# A nanobody against MutT, one mutant at a time

A helical histidine, offering both a ring to pack against and nitrogens for hydrogen bonding, marked our site on the DNA mismatch repair protein MutT from Actinomycetota. Every structure here was predicted, and every binding outcome was computed from those structures rather than measured.

The target: MSRATRRVDYWRDPNAPKPTSRRTSASVFVLDKQGRLLLLRRVDNDLWTIPTGGVKKGETVSQAGVRECHEETGITVEAVGLVGVFSTPEHVIAYYHGDRLDEVRQPINICFRARMVGGVITPQASEASEVRWVDPRDLDHYPIHPALRARIDHGLNSRTPYFA

The starting nanobody: EVQLVESGGGLVQPGGSLRLSCAASGFSNFEFYAIGWVRRAPGKGEELVAYIRPFNGKTWYADSVKGRFTISADISKNTAYLQMNSLRVEDTAVYYCARIGIGRLSLDTPDYWGQGTLVTVSS

Computed backbone of the complex, before any changes:
């Protein structure tokens, strides 16, 4: 149950609120041996995405991505490449406590290509209501914000890292 | 919580038209979920009729209604519409607005439902 905290993503929206912060985050694009993608359903907005979280003191961004994946999903991964750096100001995230706007974040996300090396799906209930290995052919059935879908599509369709 | 309120049902002759509306409230991210209609005819099970994902306008239609029904959405009103043309007696059913979620056994699984609106097609 959310403590009245909710997240609203804006993508190419001239009515989006102006950013009050820029924050570095890491995400992991993970395929299993059958080519299925690791996705989770976020508690704070009820949308699906790849594992993602902030960078803590004393770790690299790739270490943050690996740690967040394990914490949120139970899956242990090894970063093996870069999907891209996703930092466009066209994507901002508003965080609310109740009806009060607390933060408008422009994310600076470093998305890693990663390989599963262990673990079993164990959703972290405070962050993810569900975790699944998803066949990429089924992605259109999942409600995924377009700003985050762009990261996934790049990981699926290109071997050259995106940067901006 | 989540509410889906449908309207626009009624009695119509074969070949006629009706427009159903579904106003959604109680959840954010309306534009990214699939919203549509499921119908239940007398003595029959549930049939997923059509849905739309409002953000990108992607639609899906059951074969039984392709070419006759058109689904659309107005994001600013959190409302979806089903234009039903060239209605046939076999279209007679209770039509339920639904949010189409992800089920354990099927990817297109309604997870929230309206109360239903009756559509009767008869001479």

Numbering ran sequentially along each chain, not by an antibody scheme. The histidine, target H141, met the binder's CDR3 loop, while CDR1 covered target L47 and CDR2 reached target D140. Each mutant was made from, and compared with, the best design so far: the incumbent.

## N to F at position 29

Binder N29, in CDR1, hydrogen-bonded to the target's N45 backbone and touched L47. With phenylalanine, the predicted effect was strongly negative. No reliable pose emerged, perhaps because the ring could not supply that bond.

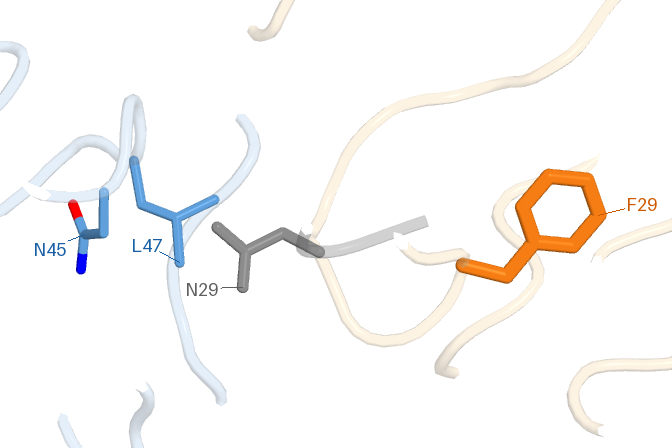
N (gray) to F (orange) at position 29, overlaid on the earlier pose, with target N45 and L47 (blue). Here and below, any dashes link polar atoms that lie close in one sampled model; some don't hold up in repeat predictions, and the text doesn't count them.

## R to M at position 53

In CDR2, R53 hydrogen-bonded to the backbone of target D140. Methionine was predicted to be very harmful. Docking became uncertain, plausibly for want of arginine's hydrogen-bond donors.

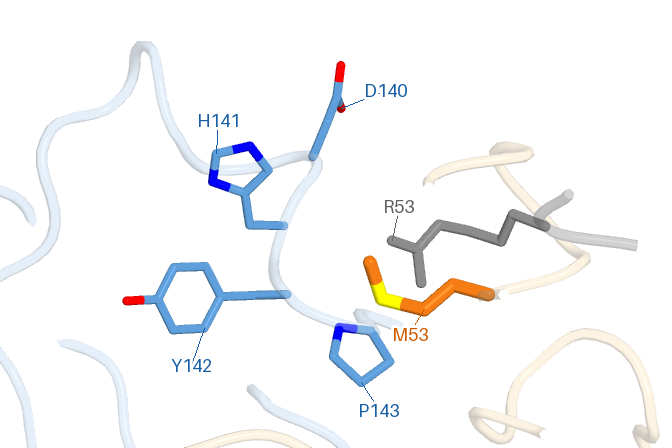
R to M at position 53, with target D140 through P143.

## F to M at position 55

Nearby, binder F55 rested on target P146. The methionine mutant was predicted to bind far more weakly and had no dependable placement. A flexible chain probably replaced ring-on-proline packing poorly.

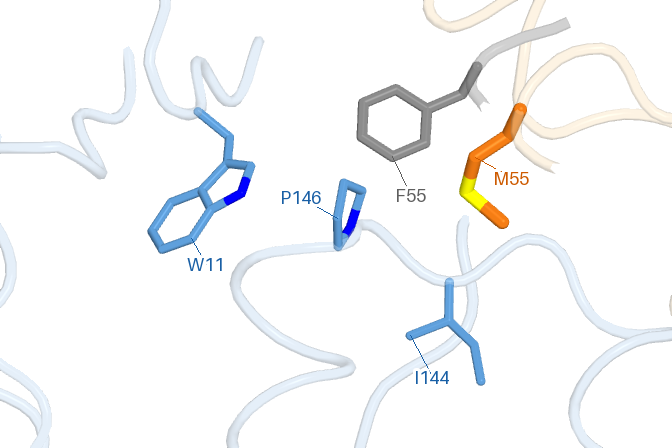
F to M at position 55, with target W11, I144 and P146.

## I to V at position 102

In CDR3, I102 lay against target R132, H141 and Y142. Valine was predicted to be helpful, and this mutant became the incumbent. V102 kept those partners, reached target W48 and hydrogen-bonded through its backbone to R132. Binder D111 gained a salt bridge to target R41, while binder L107 left Y142. Shedding a carbon may have let the loop sit closer.

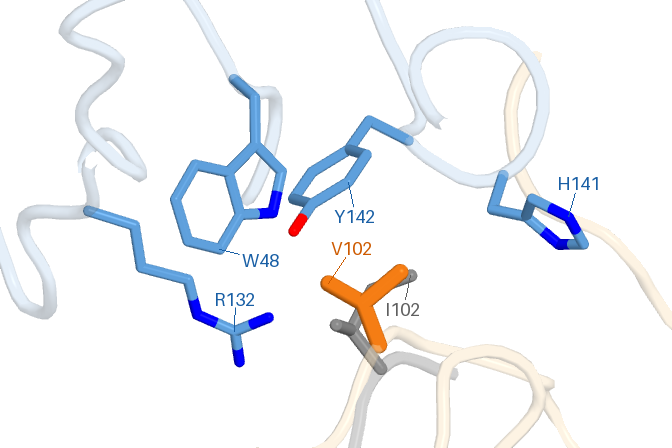
I to V at position 102, with target W48, R132, H141 and Y142.

## N to D at position 29

Aspartate replaced the binder asparagine that met the target's N45 backbone and L47. The predicted effect was strongly negative, leaving the pose unresolved. Like phenylalanine, aspartate lacks a side-chain donor, suggesting that the amide mattered.

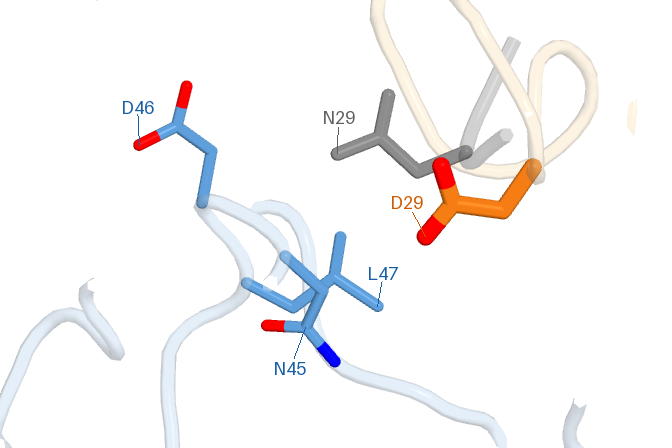
N to D at position 29, overlaid on the earlier pose, with target N45, D46 and L47.

## R to E at position 99 and V to A at position 102

In CDR3, R99 formed a salt bridge with target D46, close to the like-charged target R41. Binder V102 sat among target W48, R132, H141 and Y142. Together, the substitutions were predicted to be very harmful, and no convincing complex formed. Repulsion from D46, lost packing or both could have been responsible.

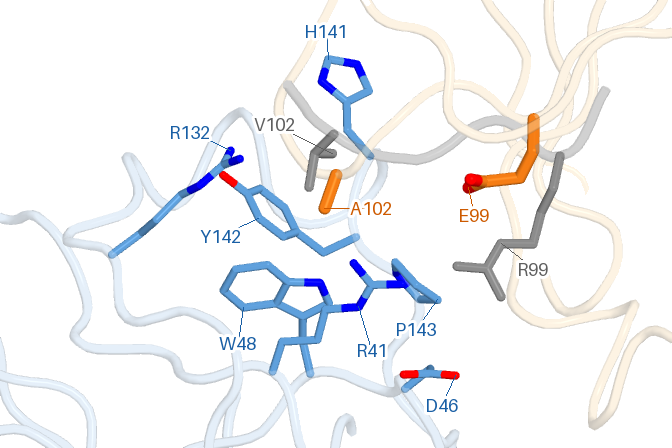
R to E at position 99 and V to A at position 102, with target residues including R41, D46 and W48.

## V to E at position 102

Glutamate replaced the valine nestled against target W48, R132, H141 and Y142. This mutant was predicted to bind much more weakly and could not be placed reliably. Burying a charge among rings probably cost more than R132 could repay.

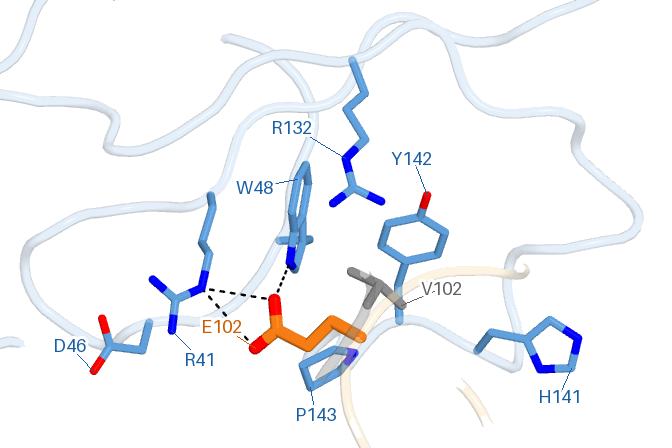
V to E at position 102, with target residues including W48, R132 and Y142.

## V to Y at position 102

Tyrosine took valine's place against the same target cluster. The predicted effect was strongly negative, with no trustworthy pose. The space was probably too tight for a ring.

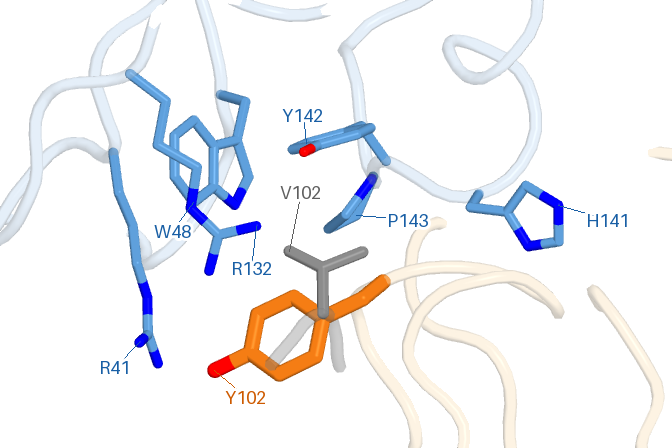
V to Y at position 102, overlaid on the earlier pose, with target residues including W48, H141 and Y142.

## D to Q at position 111

Binder D111, in CDR3, paired with target R41. Glutamine was predicted to be very harmful. The binding arrangement became doubtful, suggesting that a neutral amide could not stand in for the salt bridge.

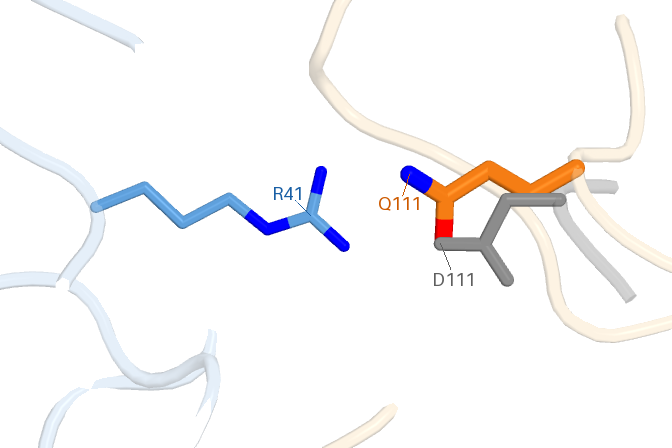
D to Q at position 111, with target R41.

## G to Y at position 103 and L to N at position 107

In CDR3, the G103 backbone hydrogen-bonded to target R132, and L107 leaned on target D138 and H141. The double mutant was predicted to bind far more weakly and lacked a credible pose. Tyrosine may have distorted the loop, or asparagine weakened its packing; neither was tested alone.

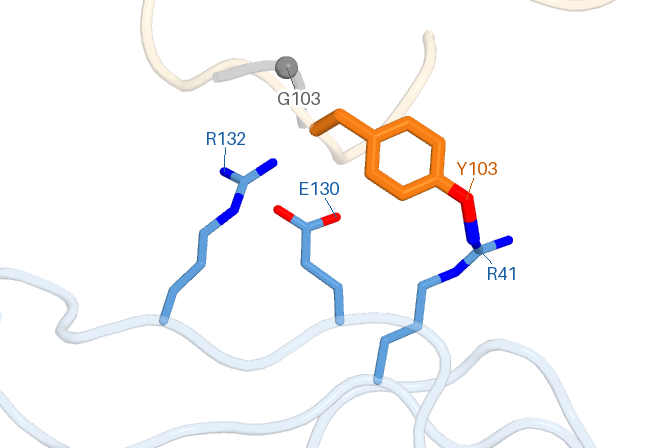
G to Y at position 103, with target R41, E130 and R132.

## Y to L at position 33

In CDR1, Y33 touched target D46, L47 and P143 and hydrogen-bonded to the D46 backbone. Leucine was predicted to be harmful. It made no lasting contact, binder V102 lost target W48 and H141, and binder G103 lost its bond to R132. The ring may have helped seat CDR3 too.

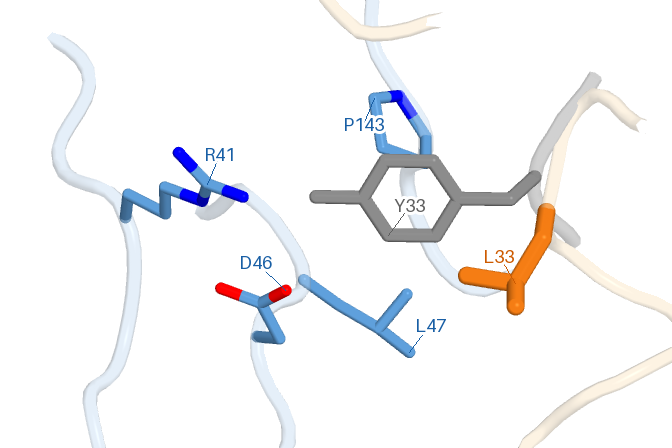
Y to L at position 33, with target R41, D46, L47 and P143.

## R to Y at position 53 and G to D at position 103

Binder R53 bonded to the target's D140 backbone, and binder G103 to target R132. The predicted effect of replacing both was strongly negative, and docking was inconclusive. Losing arginine might have sufficed, as with methionine, but the glycine substitution could also have contributed.

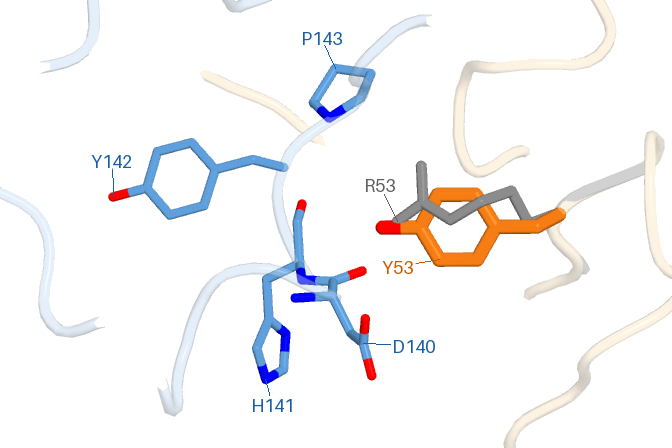
R to Y at position 53, overlaid on the earlier pose, with target D140 through P143.

## L to Y at position 107

Binder L107 lay on the target helix at D138 and H141. The tyrosine mutant was predicted to bind more weakly. Yet Y107 kept both partners, hydrogen-bonded to D138 and reached target Y142, so the contacts did not explain the loss.

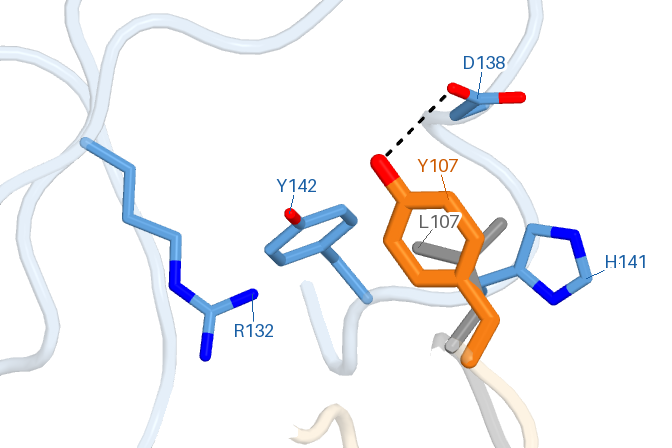
L to Y at position 107, with target R132, D138, H141 and Y142.

## S to P at position 28 and D to E at position 111

S28, in CDR1, had no consistent target partner, while binder D111 paired with target R41. The predicted effect was positive, and both substitutions joined V102 in the incumbent. P28 grazed target V8, E111 kept the salt bridge, and L107 regained target Y142, although N29 left target L47 and Y33 left target D46. Proline may have stiffened CDR1, or glutamate offered better reach; their contributions could not be separated.

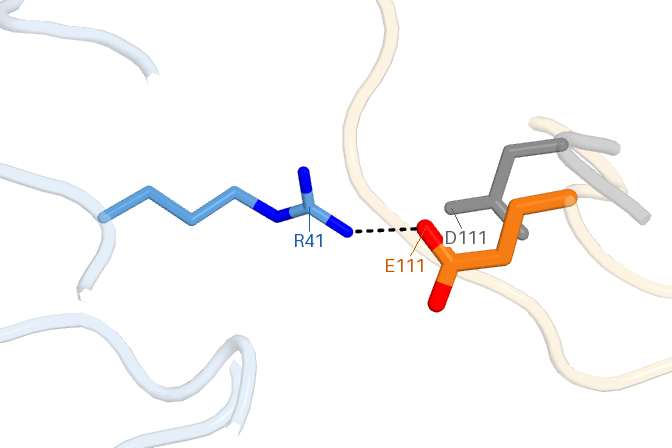
D to E at position 111, with target R41.

## Y to Q at position 33 and R to N at position 104

Binder Y33 now bonded to the target's N45 backbone and touched L47, while R104, in CDR3, brushed target E130 and R132. The pair was predicted to be harmful. Q33 met target P143 instead, and N104 only skimmed R132. Binder N29 and V102 gained contacts, but losing the ring, the charge or both apparently outweighed them.

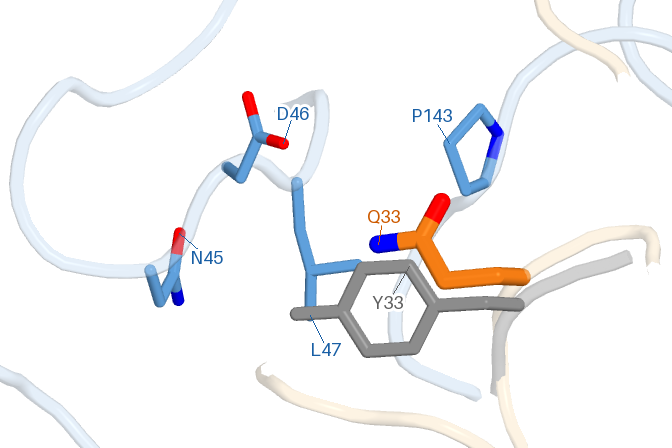
Y to Q at position 33, with target N45, D46, L47 and P143.

## V to I at position 102

Binder V102, now against target H141 and Y142, reverted to isoleucine. The mutant was predicted to bind far more weakly. I102 added target R132 and CDR1 gained packing, so contacts alone gave no explanation. The result did agree with the earlier preference for valine's size.

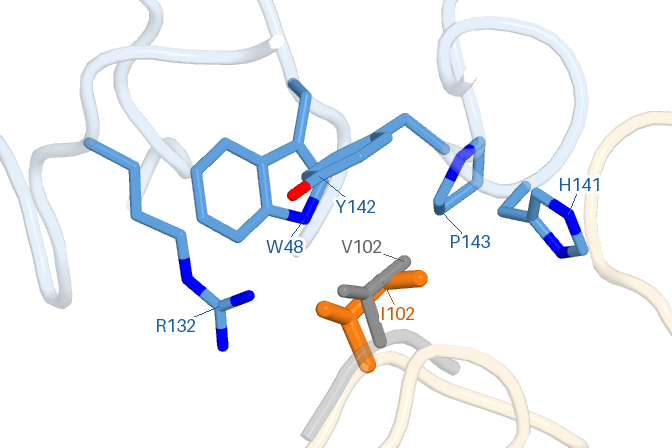
V to I at position 102, with target residues including R132, H141 and Y142.

## A to F at position 34

A34, in CDR1, made no stable contact with the target. Phenylalanine was predicted to be harmless, changing little, and was not kept. F34 reached target H141 and P143, but among other shifts, binder R53 moved from target D140 to I144 and binder K58 lost its D140 salt bridge. Gains and losses may have cancelled.

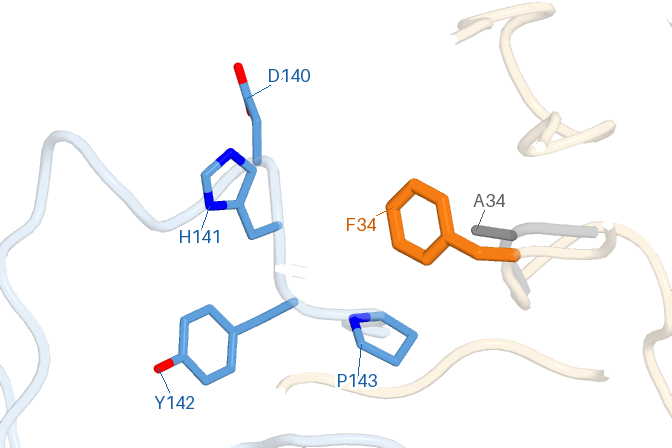
A to F at position 34, with target D140 through P143.

## Y to F at position 33

This substitution removed the hydroxyl from binder Y33, which met the target's N45 backbone and L47. It was predicted to be helpful and was kept. F33 packed against target D46, L47 and P143. Binder N29, R99 and V102 gained packing with target L47, D46 and W48 respectively, while L107 lost target Y142. Without its hydroxyl, the ring may have settled more comfortably.

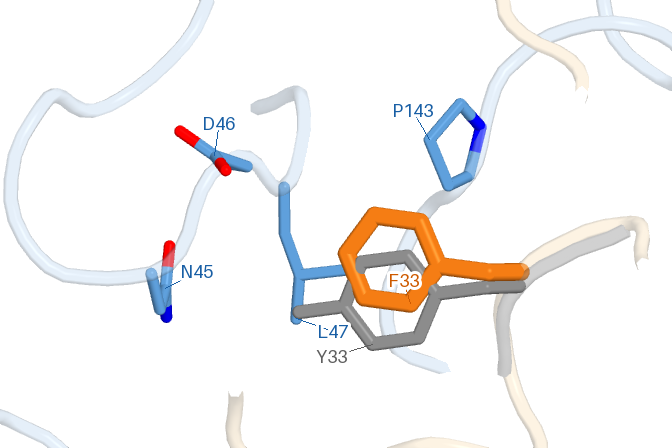
Y to F at position 33, with target N45, D46, L47 and P143.

## P28, F33, V102 and E111 together

That last incumbent was the best overall, predicted to bind far more tightly than the starting nanobody, with a confidently modelled interface.

Its sequence: EVQLVESGGGLVQPGGSLRLSCAASGFPNFEFFAIGWVRRAPGKGEELVAYIRPFNGKTWYADSVKGRFTISADISKNTAYLQMNSLRVEDTAVYYCARIGVGRLSLDTPEYWGQGTLVTVSS

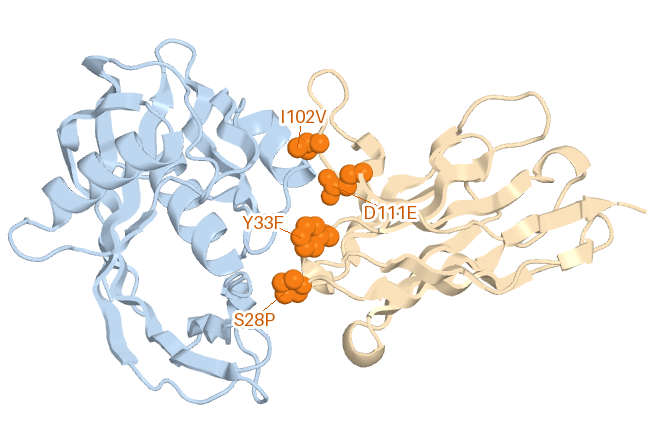
The final complex, with the target pale blue, the binder pale orange and the substituted side chains as orange spheres.

What did this target want? In CDR3, the predictions favored a compact, nonpolar valine at 102 against target W48, R132, H141 and Y142, and an acid at 111 facing target R41. In CDR1, they favored an aromatic ring at 33, preferably phenylalanine, against target L47 and P143, and asparagine at 29, which finally bonded to the target's D9 backbone. In CDR2, they favored arginine at 53 for the target's D140 backbone and phenylalanine at 55 for target P146.

Proline at 28 and glutamate at 111 were favored as a pair, and support for keeping binder R99 and G103 came only from double mutants. The predictions argued against larger or acidic side chains at 102, a neutral amide at 111, tyrosine in place of leucine at 107, and removing the ring at 33 or 55.